The target is ferrochelatase from Strongyloidoidea.

Target sequence: MSSNNNVKIQSYLVYLKSLVSNHVKLPVNINSIKRTSKTGIIIINTGTPKSYGYWDLRRYLEEFLTDQRVIEISKFIWYPILYLFILPIRPFKKRNCYKSIWNMEKDESPLLTLSRNQCDKIIENLSSKIKSPFIVDWAFRYGPHNIEERINVLVNEGCDKLVILPLFPHYSQATVGGACDEVYRTMLKLRYQPALRIVPPYYKIEKYIEVIGNSVLKKLTNDNIPLEVLIFSYHGIPLKYSQKGDPYGYQCHETTEYITNYIKNIIEKEPSKYNPLPYTVTSYSSRFGPLEWLKPYTDDVVTNLGKKGCKSLGIISPSFHTDCLETWEELRDELGELFIKLSNGGNFVFIDSLNDTKDSIDLLCQLIDSNNF

Starting binder sequence: DDDDEEELLEKILKMISYLIKNDFDDDEIFDFGFYAAATGDLDEILEYAKEIFEKSGNDNYDEFLDYVFN

In silico complex, binder last:
Amino acid sequence: MSSNNNVKIQSYLVYLKSLVSNHVKLPVNINSIKRTSKTGIIIINTGTPKSYGYWDLRRYLEEFLTDQRVIEISKFIWYPILYLFILPIRPFKKRNCYKSIWNMEKDESPLLTLSRNQCDKIIENLSSKIKSPFIVDWAFRYGPHNIEERINVLVNEGCDKLVILPLFPHYSQATVGGACDEVYRTMLKLRYQPALRIVPPYYKIEKYIEVIGNSVLKKLTNDNIPLEVLIFSYHGIPLKYSQKGDPYGYQCHETTEYITNYIKNIIEKEPSKYNPLPYTVTSYSSRFGPLEWLKPYTDDVVTNLGKKGCKSLGIISPSFHTDCLETWEELRDELGELFIKLSNGGNFVFIDSLNDTKDSIDLLCQLIDSNNF
Amino acid sequence: DDDDEEELLEKILKMISYLIKNDFDDDEIFDFGFYAAATGDLDEILEYAKEIFEKSGNDNYDEFLDYVFN
Repeated sequence: MSSNNNVKIQSYLVYLKSLVSNHVKLPVNINSIKRTSKTGIIIINTGTPKSYGYWDLRRYLEEFLTDQRVIEISKFIWYPILYLFILPIRPFKKRNCYKSIWNMEKDESPLLTLSRNQCDKIIENLSSKIKSPFIVDWAFRYGPHNIEERINVLVNEGCDKLVILPLFPHYSQATVGGACDEVYRTMLKLRYQPALRIVPPYYKIEKYIEVIGNSVLKKLTNDNIPLEVLIFSYHGIPLKYSQKGDPYGYQCHETTEYITNYIKNIIEKEPSKYNPLPYTVTSYSSRFGPLEWLKPYTDDVVTNLGKKGCKSLGIISPSFHTDCLETWEELRDELGELFIKLSNGGNFVFIDSLNDTKDSIDLLCQLIDSNNF
Repeated sequence: DDDDEEELLEKILKMISYLIKNDFDDDEIFDFGFYAAATGDLDEILEYAKEIFEKSGNDNYDEFLDYVFN
């Protein structure tokens, strides 16, 4: 029949397969694993200097103080002032603050320690639940282990899907906005862009409210000293940012309201187990510069409560998913000491951020799973 | 006008240099520099500088003005 024609066709088809195979090779190098479709999961936070040494602090401050999402003023005037006068001097002032909270055993920021622990525990939790290959990493907006570096690492490890989890429960341009900008800027540089999902702000997610509320309830059991006031302290933003459209203030107020209602309902169901519900108030911390920020200011609230005869005060900082300088040095240590002094030995309770607790990891894994591909 | 902004910047840098040389607090210097960059108005900047001198109890505001403008 056409057996000779069959041989000619088969020889050509073998050639075609070889030709296609030679052109459509995956890059292979000695450090590559066979590329598979992987999901990269990146937990983003503000960041930390590499050390509390002068140059590491100066470099960290430079990144922070040149971010237009944080410092929304004229570069033409600001940068000369910043580089000539502020950056040379300010690291000397800041180093003692960072040293006071530094993890001396590991010689690193507590934020770095906790971020690593969060990733390790997320991996452990998700390994039994997710069938497809995945990688979990953290990234910082400022300092080492930055967003661009970690995205590039994950892409090179074969991630063609990215789930970005900003550890900012509430949206501000200074936090979520700045983090997203860096993610988008990095994506624009890639030849092969992974599919991208960004976890939304989780300030009112039922699990988040429960986890925070339960951490408060542990301090309200009847074997504890009753609290008169519980401050929900959030990182402040300039009032101008809120006027321009940042929803941050509203989201913080809603968080306080949802947590207060959750706690109230639990106490009403088990009144013999818990102390009475404290008075709850929203305030804003960590303002800098001379301009007006969202009020009331946490330090003003603490000062006035101490002077006006409050004898038992609690503080929690829901906007900080992970403890850092602004929680341990500012809220726990500085404001705690101030309240005790002004109240003549009153009771002060600092409630830890969620950090790497089991409940925190359960929340983070739920947020990742709800936004997974 | 570019010349107006450059002249303002030169005056601001002189103001900050004076504050540093006269041992004003680092936070006051930071806040002054930030305010100057945020407002960009010489009259407002000078009013803020006057407040800083008043709060610190420093009588040298006239000397400050002479240093900056002469």

Every structure and every verdict on binding here comes from computation rather than experiment.

The first mutant combines L13K, D27E and A37G. In the starting binder, L13 rests against the target's P80, I81, L84 and F85, D27 forms salt bridges with target R90 and K93, and A37 meets target I73, I77 and W78. The mutant scores below the start. K13 keeps only L84 and F85, E27 loses K93, and G37 merely grazes the target. Lysine probably suits this greasy patch poorly, although any of the edits could contribute.

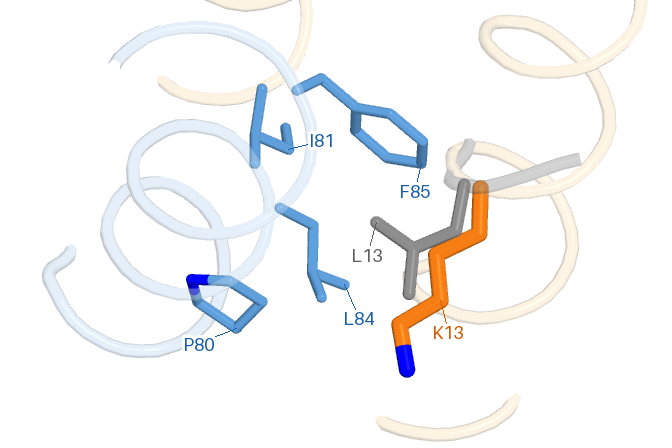
L13K beside target P80, I81, L84 and F85, with the old side chain gray, the new one orange and target residues blue. Dashes in these pictures mark polar contacts in a single prediction; the text follows the consensus of the predictions, so the two can differ.

Next come D3E, F34Y and G40Q. Binder D3 has no steady contact, F34 lies among target I71, I73, W78, P290 and L291, and G40 brushes target I77. The combination is predicted to be helpful and becomes the current lead. Y34 keeps the same partners, Q40 now leans on I77, and E3 stays free. The added surface of glutamine may help, but no edit is isolated.

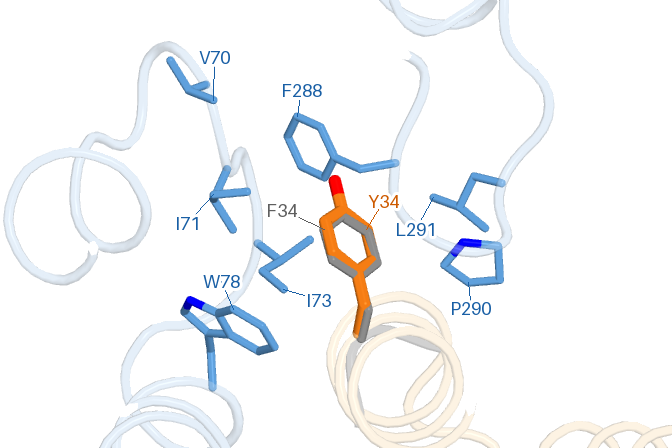
F34Y among target V70, I71, I73, W78, F288, P290 and L291.

D2G, I16L and E44K alter two binder residues without steady contacts, plus I16, which touches target I81 and F85. This mutant scores about level with the current lead and is not kept. L16 has the same partners, while G2 and K44 have none. Position 16 seems to accept either of these similarly sized hydrocarbons.

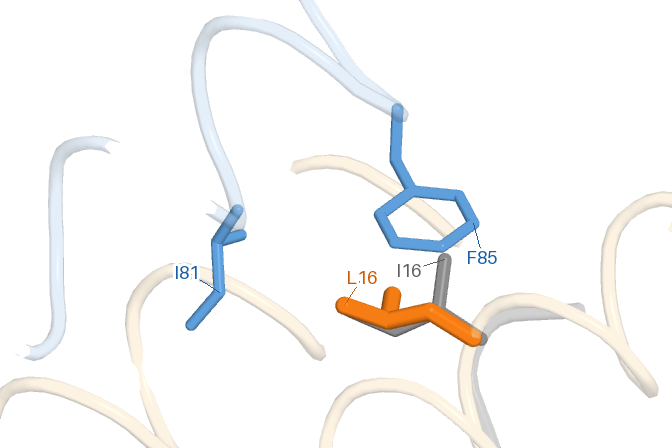
I16L with target I81 and F85.

Another mutant carries L13Y, G33Y and Y35F. In the current lead, L13 touches target I81, L84 and F85, G33 skims target W78 and I81, and Y35 lies against target P290 and L291. It scores far below the lead, and no reliable bound structure emerges. A ring in place of glycine plausibly crowds the closely approaching helices, and tyrosine may also be too bulky at 13.

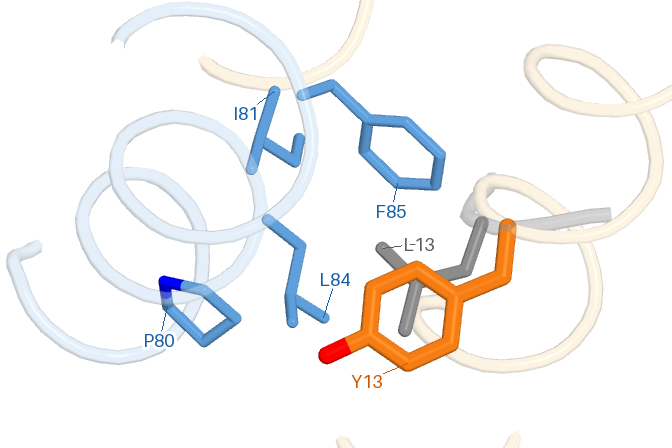
L13Y near target P80, I81, L84 and F85.

L9K, Y35F and Q40G affect the binder's contacts with target F76, I77 and P80 (from L9), P290 and L291 (from Y35), and I77 (from Q40). Together they are predicted to be harmful. K9 retains only F76, F35 only P290, and G40 nothing steady. Each edit gives up nonpolar contact, so the cost may be shared.

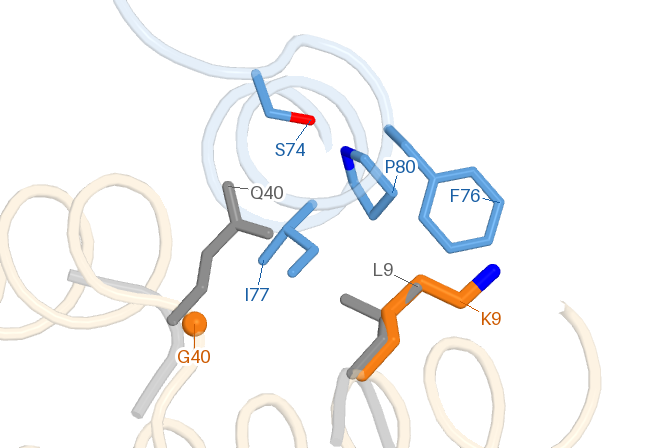
L9K and Q40G near target S74, F76, I77 and P80.

In the mutant with E6Q, L9M and F30W, the replaced E6 touches target F76, and L9 covers target F76, I77 and P80. Binder F30 sits among target L65, W78, I86, R90, F288 and G289. The result scores far below the current lead. Q6 and M9 both let go of F76, while W30 keeps every partner except G289. Tryptophan may strain a site that fits phenylalanine, but the contacts alone hardly explain so large a drop.

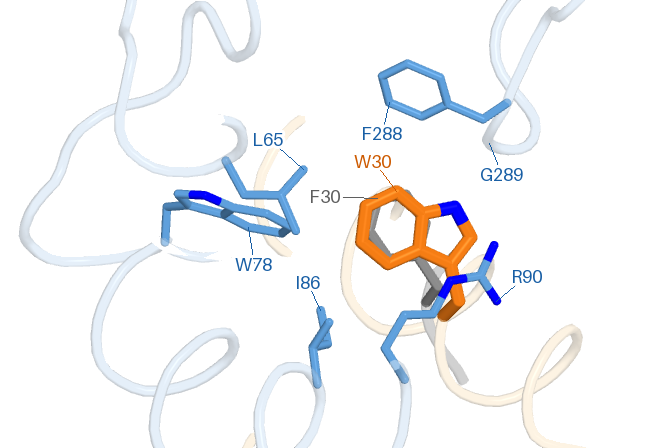
F30W among target L65, W78, I86, R90, F288 and G289.

L13E, D26N and Y48N follow. Binder L13 lies on the target's I81, L84 and F85, D26 pairs with target R90 and touches K93, and Y48 reaches target P290. These edits are predicted to be harmful. E13 holds only F85, and N48 loses its contact. N26 trades the salt bridge for hydrogen bonds to R90 and the backbone of target I89. As with lysine earlier, a charge at 13 is a likely liability.

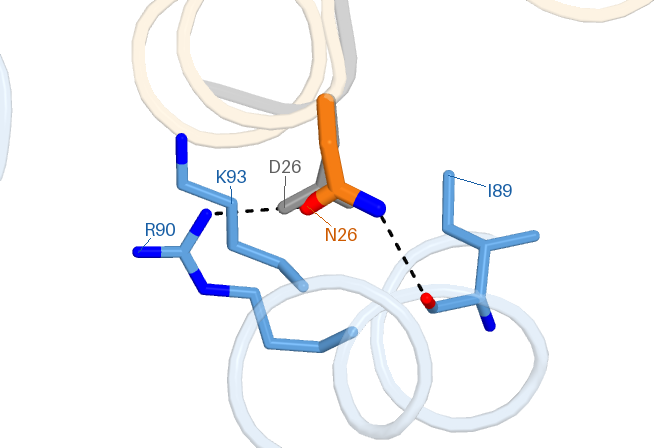
D26N with target I89, R90 and K93.

E6K, F30Y and Y34A change the binder's E6, beside target F76, and two rings that flank target W78: F30, which also meets I86 and R90, and Y34, which also meets I71, I73 and P290. The mutant scores far below the current lead and has no trustworthy placement. Alanine presumably leaves a cavity at 34, and the new hydroxyl at 30 may lack room.

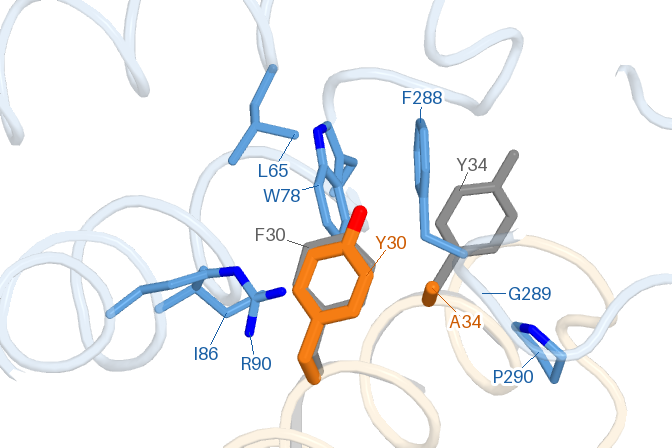
F30Y and Y34A near target L65, W78, I86, R90, F288, G289 and P290.

I16L, S17A and I20V all lie along the binder's first helix. I16 touches target I81 and F85, S17 just reaches F85, and I20 rests on it. This mutant scores above the current lead and replaces it. A17 now sits against F85, while L16 and V20 preserve their contacts. Elsewhere, binder D25 gains a salt bridge with target K93, and binder A38 meets target I73. Alanine favors helices and suits an aromatic neighbor, which may explain the gain. I16L made no evident difference in its earlier combination, pointing tentatively to positions 17 and 20.

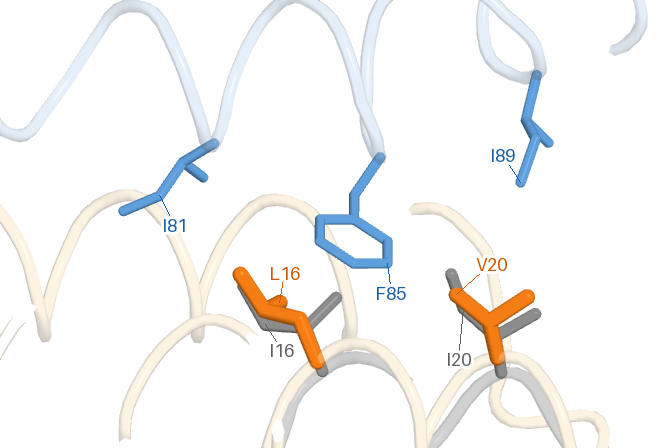
I16L and I20V with target I81, F85 and I89.

L16W, D26E and A37F are then tried. Binder L16 contacts target I81 and F85, D26 pairs with target R90 beside I89 and K93, and A37 faces target I73 and W78. The set is predicted to be very harmful, leaving no dependable model of the complex. Large rings at 16 and 37 could hold the binder away from the target.

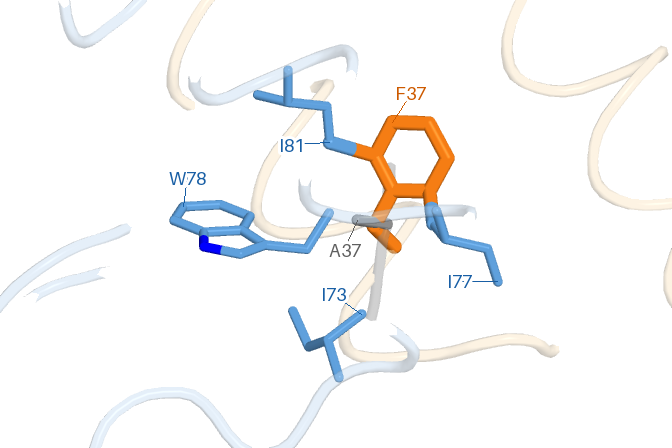
A37F near target I73, I77, W78 and I81.

G33N, Y35P and A37Q fall in the binder's second helix, where G33 grazes target W78 and I81, Y35 covers target P290 and L291, and A37 meets target I73 and W78. The mutant scores far below the current lead, with its position on the target uncertain. Proline probably disrupts the helix, and the amides bring polar bulk to a tight, nonpolar spot.

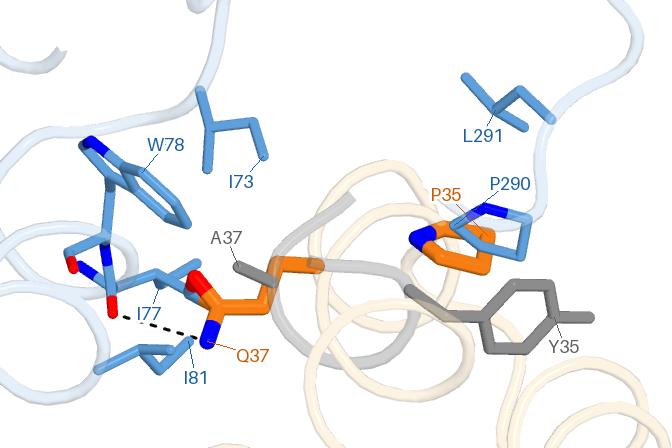
A37Q and Y35P near target I73, I77, W78, I81, P290 and L291.

With I12K, F30L and Y34Q, the edits reach binder I12, which touches target I81, and again the rings on either side of target W78. They are predicted to be strongly harmful, and no convincing complex forms. Losing both rings likely removes much of the buried surface, while lysine puts a charge next to a hydrocarbon.

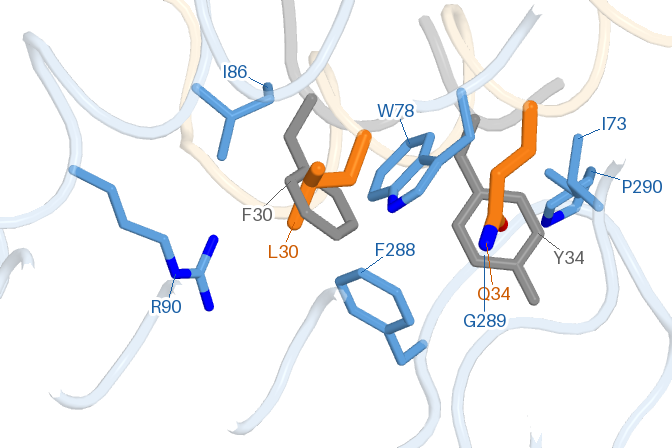
Y34Q and F30L near target I73, W78, I86, R90, F288, G289 and P290.

E5D, Y34E and A38N make up the next mutant. Binder E5 touches target F76, Y34 spans target I71, I73, W78, F288, P290 and L291, and A38 meets target I73. It scores far below the current lead. E34 keeps only W78 and P290, D5 loses F76, and N38 still touches I73. A carboxylate in the ring's nonpolar site is the likeliest cause, though it is not tested alone.

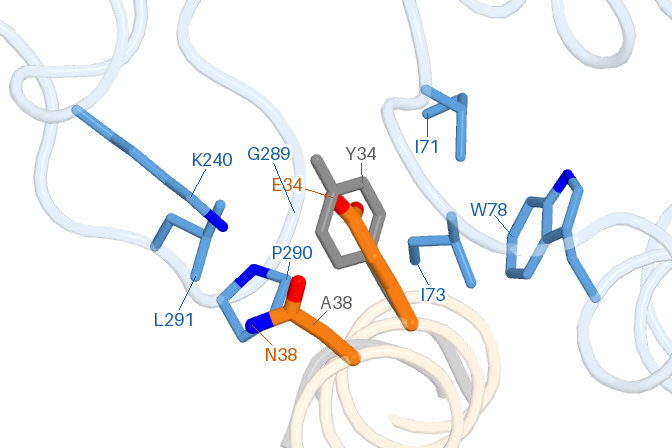
Y34E and A38N near target I71, I73, W78, K240, G289, P290 and L291.

L9R, D31N and Y35V replace binder L9, on target F76, I77 and P80; D31, hydrogen bonded to the backbone of target G289; and Y35, on target P290 and L291. The combination is predicted to be harmful. R9 and N31 keep their contacts, but V35 loses L291, and the binder's F30 and Y34 slip from G289 and P290, respectively. A looser hold on this target loop may be responsible, as may the charge at 9.

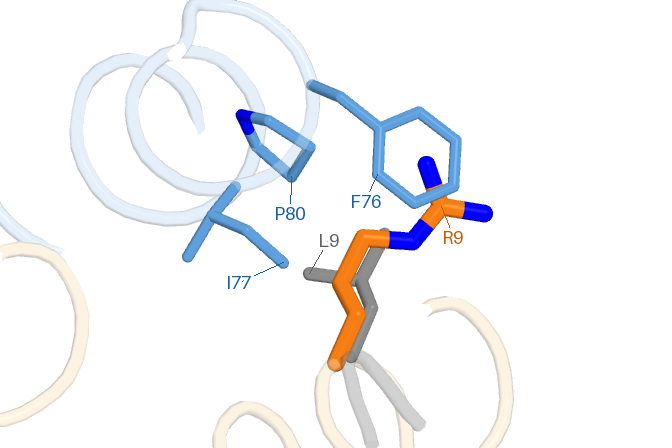
L9R with target F76, I77 and P80.

D27Y, Y34K and A37L alter the binder's salt bridges to target R90 and K93, the ring between target I73 and P290, and the alanine facing target I73 and W78. This mutant scores far below the current lead and cannot be placed with confidence. Lost charge pairing, a buried lysine and crowding at 37 are all plausible causes.

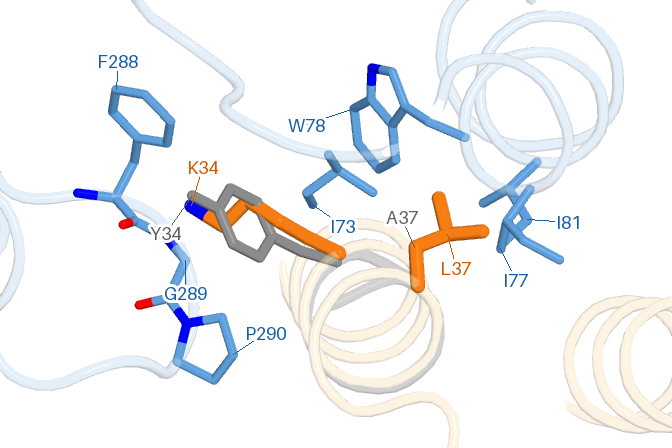
Y34K and A37L, laid onto the earlier design's pose, near target I73, I77, W78, I81, F288, G289 and P290.

The best design overall carries D3E, I16L, S17A, I20V, F34Y and G40Q. It scores above the start, and its interface is predicted with confidence.

Final binder sequence: DDEDEEELLEKILKMLAYLVKNDFDDDEIFDFGYYAAATQDLDEILEYAKEIFEKSGNDNYDEFLDYVFN

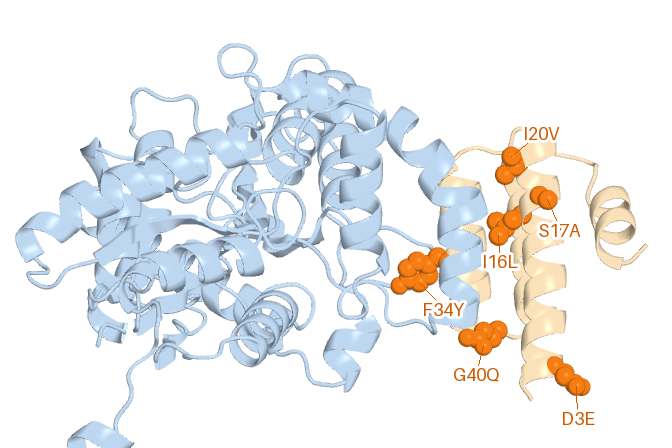
The final complex, with the target pale blue, the binder pale orange and side chains that differ from the start as orange spheres.

For this target, the predictions favor a largely nonpolar binding face edged with acids, although edits made in groups leave each position's role an inference. At its center are phenylalanine at binder position 30 and tyrosine or phenylalanine at 34, around target W78. Binder Y35 and Y48 cover target P290, and D31 bonds to the neighboring backbone. Modest aliphatic side chains at binder positions 9, 12, 13, 16, 17 and 20 suit the target surface from F76 to F85, while aspartates at 25 to 27 complement target R90 and K93. The predictions also favor keeping the binder's G33 and A37 small. They weigh against charges at 9, 12, 13 or 34, bulky rings at 13, 16, 33 or 37, replacing F30, and proline within the second helix.